# Designing a binder for the first helix of a UPF0102 protein

The target is UPF0102 protein BCB69_01265 from Dialister. The site poses a mixed chemical problem. A helix presents greasy side chains interrupted by charged ones, and beside it lie strand edges with exposed backbone. A binder must cover the grease without burying charge unpaired, and still satisfy the polar groups at the rim. The structures and the verdicts below all come from computation; no binding has been measured.

Target: MNKFYLGRLGELLTIQYLKAKGYKLLIHSYKRAHGEIDLIMQDKDVLVFIEVKTRSSKYFGEPIESVTMHKIQKIRFTAKQFLIEKDIHNKEVRFDVVEVKLYQGKNAKFRHIRNAF

Starting binder, a 94-residue minibinder: EEEEEDEEFIDEEREFRRLKSYVVGILRSVLKKLPKKKGMSRKEIRDQIRELRKNPKSPQDLLERLFEALEEYEDDFSEKELDEFIEALYRLLR

Predicted structure:
């Protein structure tokens, strides 16, 4: 499976995983000129901007990956654009990372890092 | 900033049945759009639908099978058509 379909798979599995925990999907793939956010979801009263990192079994031996400072700045900027565009005020927001590990013949595993940045 | 790490397998029977029904529906849409001259491709998709109905599959297995089919036959569809197949999954999960 190529990277495009792996990314979509990881996003869809993350949505299903978080919906089972009571989250609501608001937007997938919110993209603007200088940034994009994979998922925008709501956890009760908290608006959550989520970066999804998908790993397949072929790459499990790699070191811990973190979101770069450049990527963090782009995500924060794009989230501000979303809040302005939707006229959202006085809302608690959170930035999370979800790592999705894909295994052959097994269910995926999720590593959910709340308030990652 | 970093607060908590959580690892969990997803296996919820109700959501699984919703996803399975939807995946089968998308595969039927793919089958309907393939040209009749693609008889082997059409047979392969029919066999996939039958297999998915035989036994419960994990959400990951369902989505993997769907995306493998979409990737295999992507040259038979426009970019817009492929986008529509995937967008329907996101709408299901809203």
């Amino acid at each position: 499976m190529n990277k495009f379909y792996l990314g979509r798979l990881g996003e869809l599995l993350t949505i299903q995983y978080l919906k089972a925990k009571g989250y609501k999907l608001l937007i997938h793939s919110y993209k603007r000129a200088h940034g994009e956010i994979d998922l925008i979801m709501q956890d009760k009263d908290v608006l959550v901007f989520i970066e999804v990192k998908t790993r397949s079994s072929k790459y499990f031996g790699e070191p811990i990956e973190s979101v770069t400072m450049h990527k963090i700045q782009k995500i924060r900027f794009t989230a501000k654009q979303f809040l302005i565009e939707k006229d959202i005020h006085n809302k608690e927001v959170r930035f999370d990372v979800v790592e999705v590990k894909l295994y052959q013949g097994k269910n995926a595993k999720f590593r959910h890092i709340r308030n990652a940045f | 900033e970093e607060e908590e790490e959580d690892e969990e397998f997803i296996d919820e029977e109700r959501e699984f049945r919703r996803l399975k029904s939807y995946v089968v529906g998308i595969l039927r849409s793919v089958l309907k759009k393939l040209p009749k001259k693609k008889g082997m491709s059409r047979k392969e998709i029919r066999d996939q639908i039958r297999e998915l109905r035989k036994n419960p599959k994990s959400p990951q297995d369902l989505l993997e099978r769907l995306f493998e089919a979409l990737e295999e036959y992507e040259d038979d569809f426009s970019e817009k058509e492929l986008d529509e197949f995937i967008e329907a999954l996101y709408r299901l999960l809203r």

On the target, Phe4, Tyr5, Leu9, Leu12, Leu13 and Ile15 supply most of the helix's grease, with Arg8, Glu11 and Lys19 among them. Leu25 to His28 and Leu102 to Ala108 flank it. The binder meets this surface mainly with its helices 3 and 4. Each design changes the incumbent, the best design so far, and replaces it only if predicted to be better.

## Design 1: strand 1 and a loop

The changes are Glu4 to Ser, Asp6 to Glu and Ser58 to Asp. This design is expected to be a much weaker binder, so the incumbent stays. In the incumbent, Glu4 grazes the target's His112 and Arg114, Asp6 lies near Tyr17, Lys21 and Phe110, and Ser58 brushes Asn107. The changed binder no longer settles into a reliable modelled position. Such light contacts do not explain so large a drop.

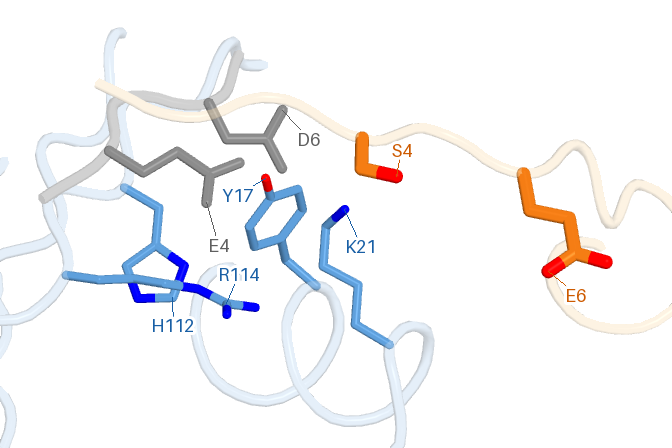
Asp6 to Glu and Glu4 to Ser, old side chains gray and new ones orange, near the target's Tyr17, Lys21, His112 and Arg114 in blue. Each close-up shows one of several predicted models, with close polar atoms joined by dashes; the text counts only contacts that most of the models share.

## Design 2: strand 1, a loop and helix 3

Here the changes are Asp6 to Gly, Phe9 to Asn and Gln60 to Tyr. The calculation strongly disfavors the result, and the incumbent is kept. Phe9 has no steady contact to lose, but Gln60, on helix 3, touches the target's Leu13, Asn107 and Ala108, and its side chain hydrogen-bonds to the backbone of Ala108. No dependable pose survives, and with three changes at once the cause stays open.

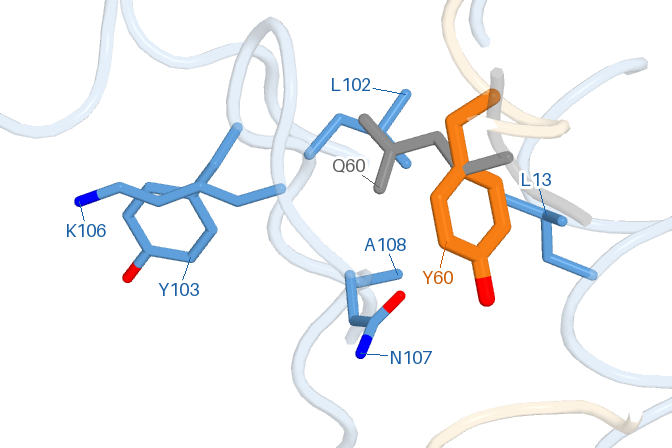
Gln60 to Tyr beside the target's Leu13, Leu102, Tyr103, Lys106, Asn107 and Ala108.

## Design 3: the N-terminus and helix 3

Glu1 becomes Asp, Glu7 becomes Met and Leu70 becomes Gln. Much weaker binding is predicted, and nothing is carried forward. Only Leu70 makes a firm contact in the incumbent, against the target's Tyr5; Glu1 just skims Arg114, and Glu7 touches nothing steadily. The model loses its footing on the target, but these contacts do not say which change is responsible.

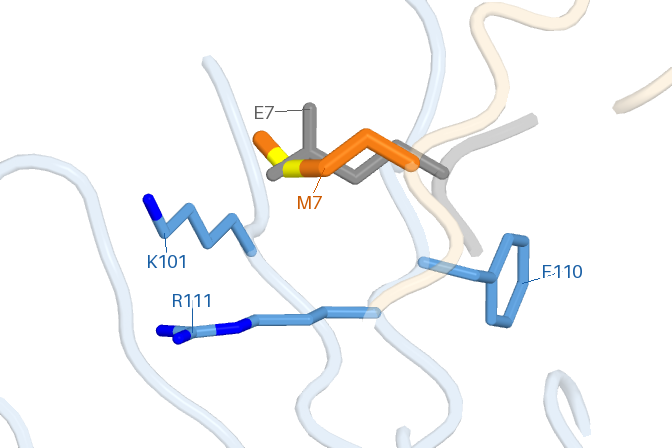
Glu7 to Met near the target's Lys101, Phe110 and Arg111.

## Design 4: the end of helix 4

The changes are Glu8 to Leu, Tyr90 to Lys and Arg94 to Gln. This design, too, is heavily disfavored by the calculation, and the incumbent remains. Tyr90 lies against the target's Arg8, Leu12, Ile15 and His28 and hydrogen-bonds to Glu11. Arg94 touches Leu25, and its side chain bonds to the backbone of Leu26. No trustworthy placement remains. Lysine probably suits position 90 poorly, since it brings positive charge next to Arg8.

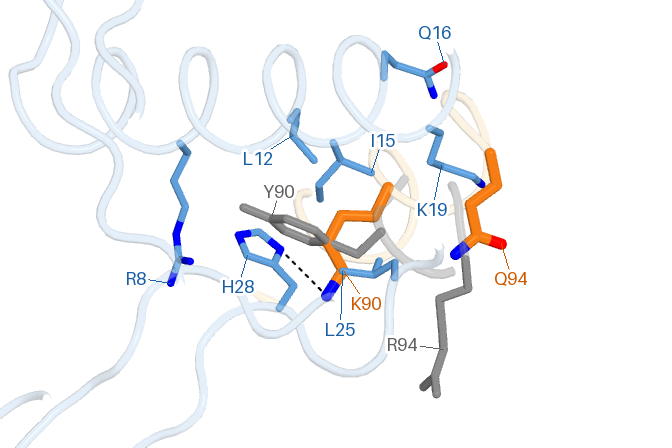
Tyr90 to Lys and Arg94 to Gln near the target's Arg8, Leu12, Ile15, Gln16, Lys19, Leu25 and His28.

## Design 5: larger side chains on helices 3 and 4

Glu2 changes to Asn, Leu70 to Phe and Leu89 to Phe. The design is expected to be a far weaker binder than the incumbent, which stands. Leu70 meets the target's Tyr5 and Leu89 meets Leu12, while Glu2 only skims Ile113 and Arg114. The predicted complex loses its definition. Phenylalanine is bulkier than leucine, so crowding is a possible reason.

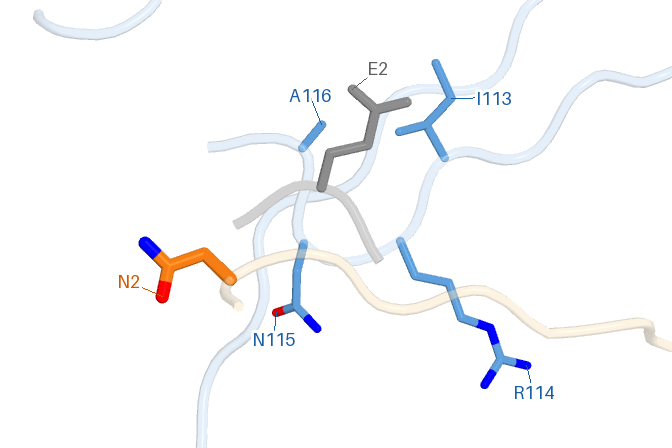
Glu2 to Asn, laid onto the incumbent's pose, near the target's Ile113, Arg114, Asn115 and Ala116.

## Design 6: a charge reversal on helix 3

The changes are Glu4 to Phe, Glu7 to Gln and Glu71 to Lys. The calculation puts this far below the incumbent, which is retained. Glu71 touches the target's Met1, Asn2 and Tyr5, and its side chain hydrogen-bonds to both the backbone and the side chain of Asn2. With the changes in place, no pose can be trusted. Swapping a negative charge for a positive one probably disrupts this polar corner.

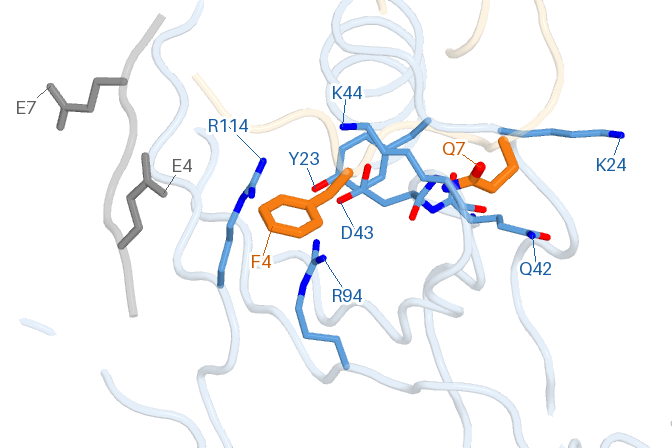
Glu4 to Phe and Glu7 to Gln, laid onto the incumbent's pose, with the target's Tyr23, Lys24, Gln42, Asp43, Lys44, Arg94 and Arg114.

## Design 7: the middle of helix 3

Glu12 becomes Tyr, Phe67 becomes Lys and Glu87 becomes Tyr. A much weaker binder is predicted, and the incumbent holds. Phe67 covers the target's Met1, Tyr5, Arg8, Leu9 and Leu12, and Glu87 hydrogen-bonds to His28; Glu12 has no steady contact. The modelled interface does not hold together. A likely contributor is lysine's charge, set among greasy residues and close to Arg8.

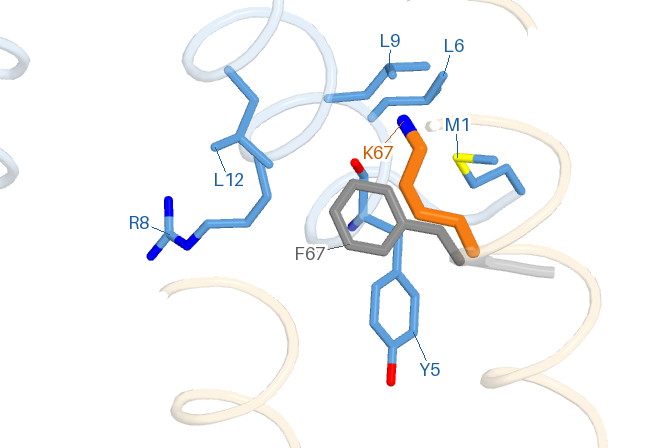
Phe67 to Lys, laid onto the incumbent's pose, among the target's Met1, Tyr5, Leu6, Arg8, Leu9 and Leu12.

## Design 8: two polar anchors

The changes are Glu4 to Asp, Glu74 to Tyr and Arg94 to Asp. Together they are strongly disfavored by the calculation and are dropped. Glu74, on helix 3, hydrogen-bonds to the target's Tyr5, and Arg94 reaches Leu25 and the backbone of Leu26. Neither contact can be placed reliably afterward. Aspartate is shorter than arginine and opposite in charge, so it probably cannot replace it.

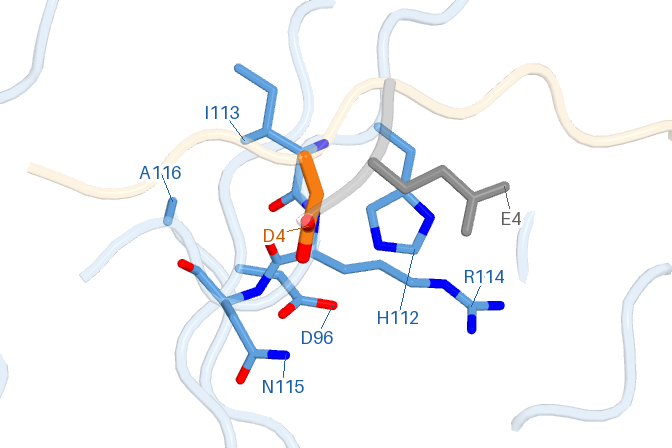
Glu4 to Asp, laid onto the incumbent's pose, near the target's Asp96, His112, Ile113, Arg114, Asn115 and Ala116.

## Design 9: the C-terminal arginine again

Glu7 changes to Asp, Phe16 to Leu and Arg94 to Gln. This is expected to be a much weaker binder, leaving the incumbent in place, although the pose itself persists. Gln94 keeps its backbone bond to the target's Lys19 and its contact with Leu25, but loses the side-chain bond to the backbone of Leu26. Leu93 also leaves Ile15. Asp7 gains Lys109, and position 16 touches nothing either way. Glutamine's shorter, uncharged side chain may be part of the reason.

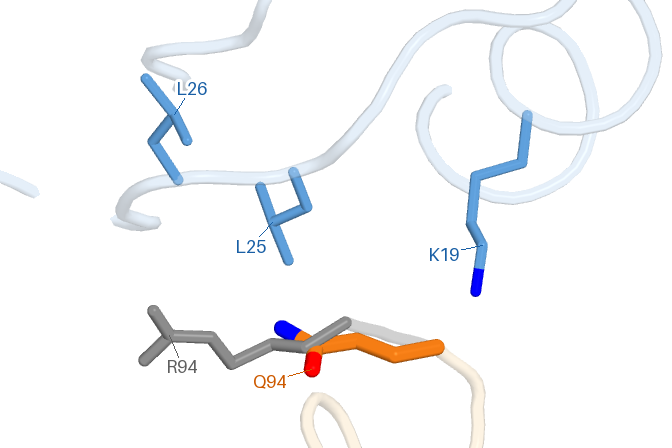
Arg94 to Gln beside the target's Lys19, Leu25 and Leu26.

## Design 10: more grease on helix 3

The changes are Ser58 to Ala, Gln60 to Phe and Leu70 to Phe. The calculation rates the design far worse, and the incumbent stays. Gln60 contributes its contacts with the target's Leu13, Asn107 and Ala108, and Leu70 its contact with Tyr5. The new binder finds no stable predicted position, so there is no way to tell how either phenylalanine would sit, or which change does the harm.

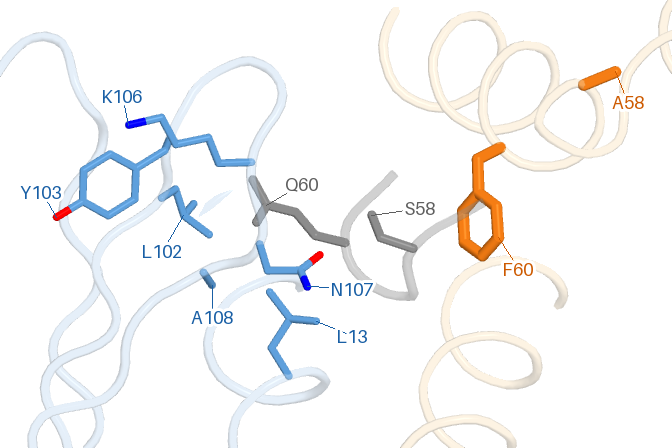
Gln60 to Phe and Ser58 to Ala, laid onto the incumbent's pose, near the target's Leu13, Leu102, Tyr103, Lys106, Asn107 and Ala108.

## Design 11: helix 3 and the C-terminus

Phe67 becomes Met, Leu70 becomes Glu and Arg94 becomes Ile. Predicted binding is much weaker, and none of the three is kept. The incumbent's Phe67 spans the target's Met1, Tyr5, Arg8, Leu9 and Leu12. Its Arg94 holds the backbone of Leu26 through a side-chain hydrogen bond, which isoleucine, having no polar group, cannot make. That may contribute to the loss of a credible pose.

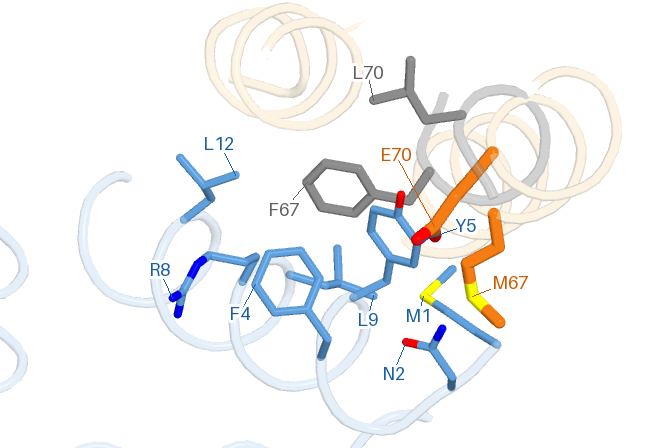
Phe67 to Met and Leu70 to Glu, laid onto the incumbent's pose, among the target's Met1, Asn2, Phe4, Tyr5, Arg8, Leu9 and Leu12.

## Design 12: polar and greasy swaps on helix 3

The changes are Glu4 to Tyr, Leu63 to Tyr and Glu74 to Leu. The design is strongly disfavored by the calculation, and the incumbent survives. Leu63 rests against the target's Leu9 and Leu12, and Glu74 hydrogen-bonds to Tyr5. Neither arrangement is recovered with any confidence. Leucine's side chain cannot hydrogen-bond, which may be one reason.

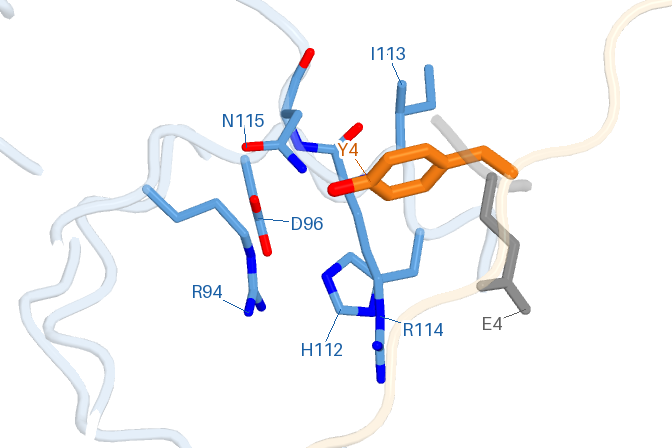
Glu4 to Tyr, laid onto the incumbent's pose, near the target's Arg94, Asp96, His112, Ile113, Arg114 and Asn115.

## Design 13: three positions facing the target helix

Glu64 changes to Ile, Phe67 to Met and Tyr90 to Phe. This design is expected to be a stronger binder and becomes the incumbent, carrying all three changes. Ile64 keeps the target's Leu9 and adds Leu13. Met67 narrows to Arg8 and Leu9. Phe90 gives up the hydrogen bond to Glu11 but still touches Arg8, Glu11, Leu12, Ile15 and His28. The pose shifts: Glu74 now also rests against Tyr5, while Leu70 leaves it. Isoleucine plausibly suits the two leucines better than a charged glutamate, though the changes are not separated.

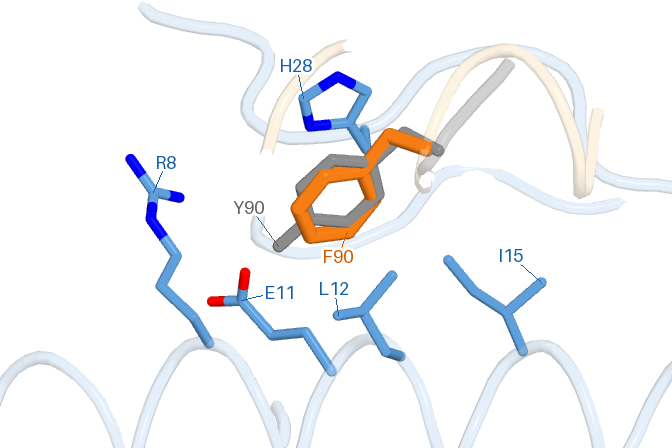
Tyr90 to Phe beside the target's Arg8, Glu11, Leu12, Ile15 and His28.

## Design 14: trimming side chains

The changes are Ile64 to Ala, Glu68 to Ala and Leu89 to Val. Much weaker binding is predicted, so the new incumbent is unchanged. Ile64 covers the target's Leu9 and Leu13, Leu89 meets Leu12, and Glu68 only grazes Met1. The complex is no longer predicted with confidence. Alanine and valine are smaller than the residues they replace, so lost greasy contact is a reasonable inference.

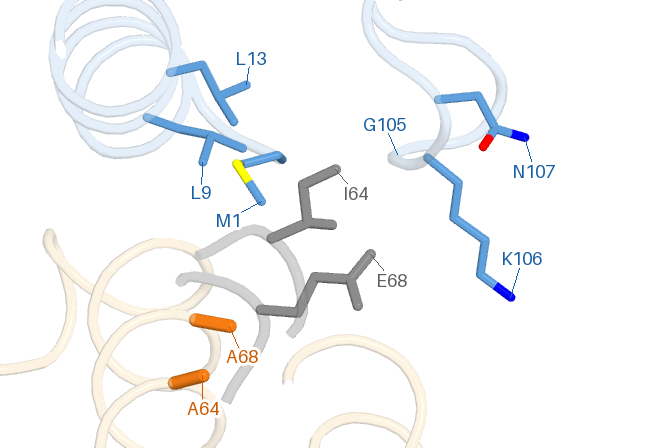
Ile64 to Ala and Glu68 to Ala, laid onto the incumbent's pose, near the target's Met1, Leu9, Leu13, Gly105, Lys106 and Asn107.

## Design 15: shorter polar side chains on helix 3

Pro59 becomes Gln, Glu71 becomes Ser and Glu74 becomes Asp. The calculation disfavors this heavily, and the incumbent is kept. Ser71 still touches the target's Met1 and Tyr5 but loses both hydrogen bonds to Asn2. Asp74 keeps its bond and contact with Tyr5, Gln59 only skims Gln16, and Ile64 loses Leu13. Serine is shorter than glutamate and uncharged, which probably explains the missing bonds, if not the whole drop.

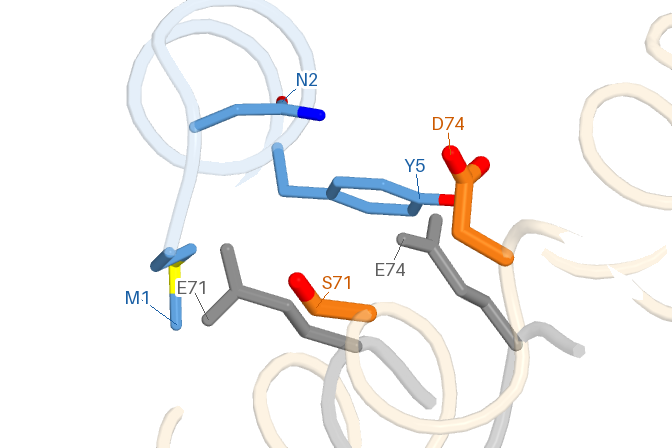
Glu71 to Ser and Glu74 to Asp beside the target's Met1, Asn2 and Tyr5.

## Design 16: both ends of the helical face

The changes are Gln60 to Phe, Tyr73 to Val and Asp83 to Glu. This is expected to be a far stronger binder, and all three changes enter the incumbent. Phe60 gives up the side-chain bond to the backbone of the target's Ala108 but lies against Leu13, Lys106, Asn107 and Ala108. Glu83 gains Phe4, and Ile86 adds Tyr5. Position 73 has no steady contact before or after. Phenylalanine's larger nonpolar surface may help, but the same change sat in a failed design earlier, so its value seems to depend on its company.

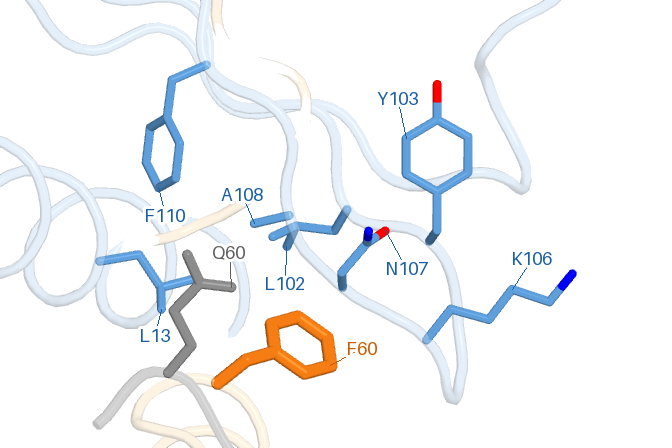
Gln60 to Phe near the target's Leu13, Leu102, Tyr103, Lys106, Asn107, Ala108 and Phe110.

## Design 17: away from the main contacts

Glu3 changes to Gly, Lys37 to Arg and Arg42 to Lys. A much weaker binder is predicted, and the incumbent remains. Positions 37 and 42 never touch the target, and Gly3 merely skims Ile113, Arg114 and Asn115. Phe60 even gains Gln16 and Tyr17, while Arg94 loses its bond to the backbone of Leu26. The contacts do not account for the size of this fall.

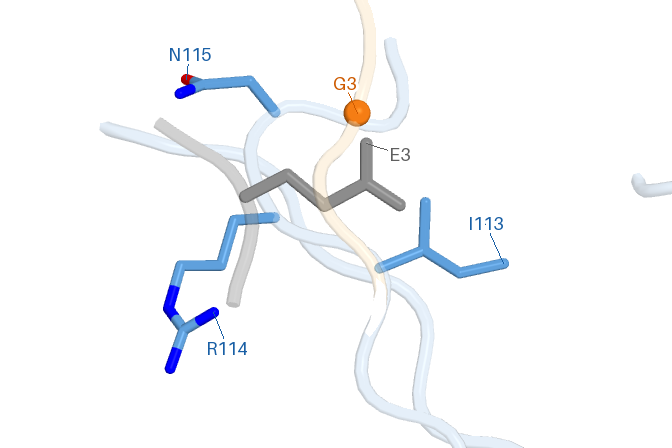
Glu3 to Gly near the target's Ile113, Arg114 and Asn115.

## Design 18: two anchors together

The changes are Asp47 to Glu, Glu71 to Ser and Arg94 to Gln. The design is strongly disfavored by the calculation and is not adopted. Ser71 keeps the target's Tyr5 but loses its bond to the backbone of Asn2; Gln94 keeps Leu25 but loses the backbone of Leu26. Glu4 gains a salt bridge with Arg114, and Glu83 leaves Phe4. Both replacements are shorter and uncharged, which probably costs the two anchors.

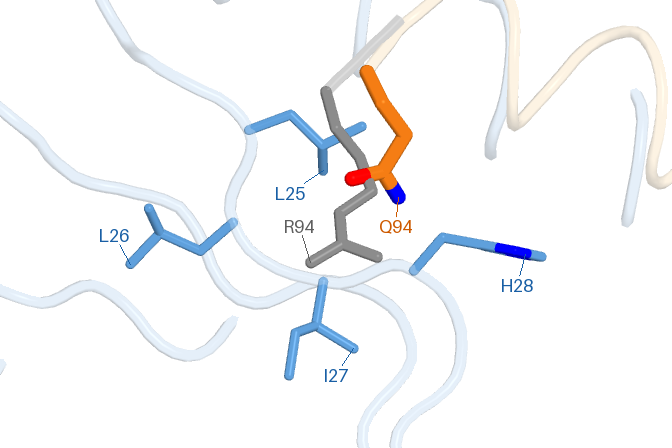
Arg94 to Gln beside the target's Leu25, Leu26, Ile27 and His28.

## Design 19: helix 3 and helix 4

Glu2 becomes Asp, Ile64 becomes Pro and Glu87 becomes Asp. Predicted binding is much weaker, so the incumbent stands. Pro64 still meets the target's Leu9, but Asp87 loses the hydrogen bond to His28. The pose shifts, and Phe60 leaves Leu13, Glu83 leaves Phe4 and Arg94 leaves Leu25. Aspartate is shorter than glutamate, which may explain the lost bond to His28.

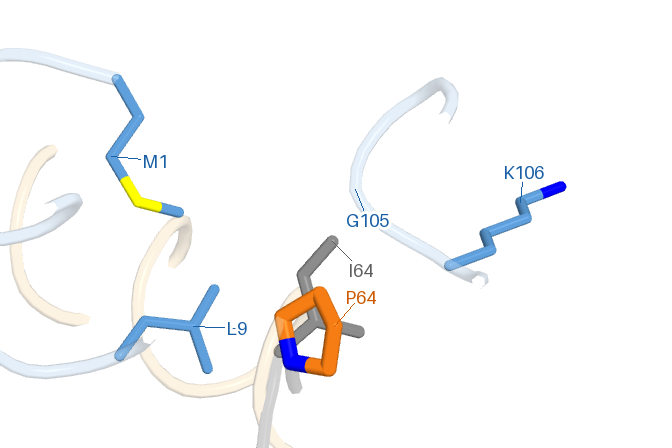
Ile64 to Pro near the target's Met1, Leu9, Gly105 and Lys106.

## The best design

The best design overall is Design 16, predicted to bind far more strongly than the starting binder. It differs from it by Gln60 to Phe, Glu64 to Ile, Phe67 to Met, Tyr73 to Val, Asp83 to Glu and Tyr90 to Phe.

Final binder: EEEEEDEEFIDEEREFRRLKSYVVGILRSVLKKLPKKKGMSRKEIRDQIRELRKNPKSPFDLLIRLMEALEEVEDDFSEKELEEFIEALFRLLR

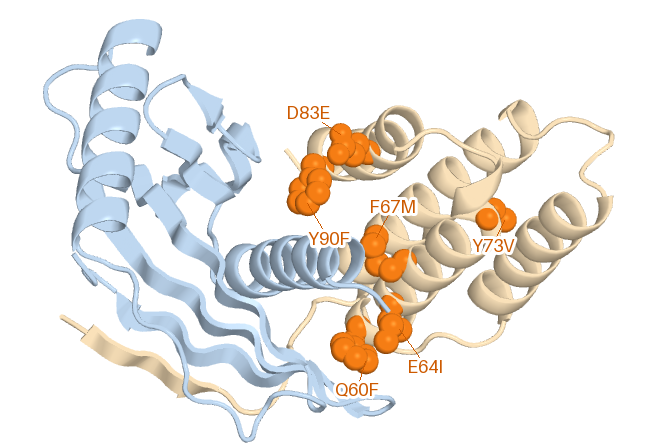
The whole final complex, target pale blue and binder pale orange, with the side chains that differ from the start shown as orange spheres.

## What this target wants from a binder

The predictions favor a greasy face on helices 3 and 4. Binder positions 60, 63, 64 and 67 cover the target's Leu9, Leu12 and Leu13 and their neighbors, while 86, 89, 90 and 93 run along Phe4, Arg8, Leu12 and Ile15. Isoleucine at 64 and phenylalanine at 90 appear only in favored designs or those built on them, whereas lysine at 67 or 90 appears only in failures. Phenylalanine at 60 and methionine at 67 each sit in one favored and one disfavored design, so they are promising but dependent on context.

Around that face, the predictions favor keeping the polar anchors: Glu71 for the backbone of Asn2, Glu74 for Tyr5, Glu87 for His28 and Arg94 for the backbone of Leu26. Every replacement tried at these four positions falls in a much weaker design, though always alongside other changes. Leu70 and Leu89 have the same record, so they too are best left alone.

What to avoid, then, is positive charge against the greasy helix, shortened anchors and trimmed leucine contacts. Changes in strand 1 also appear only in disfavored designs, for reasons the contacts do not reveal. Since no change was tried alone, testing these positions one at a time is the natural next step.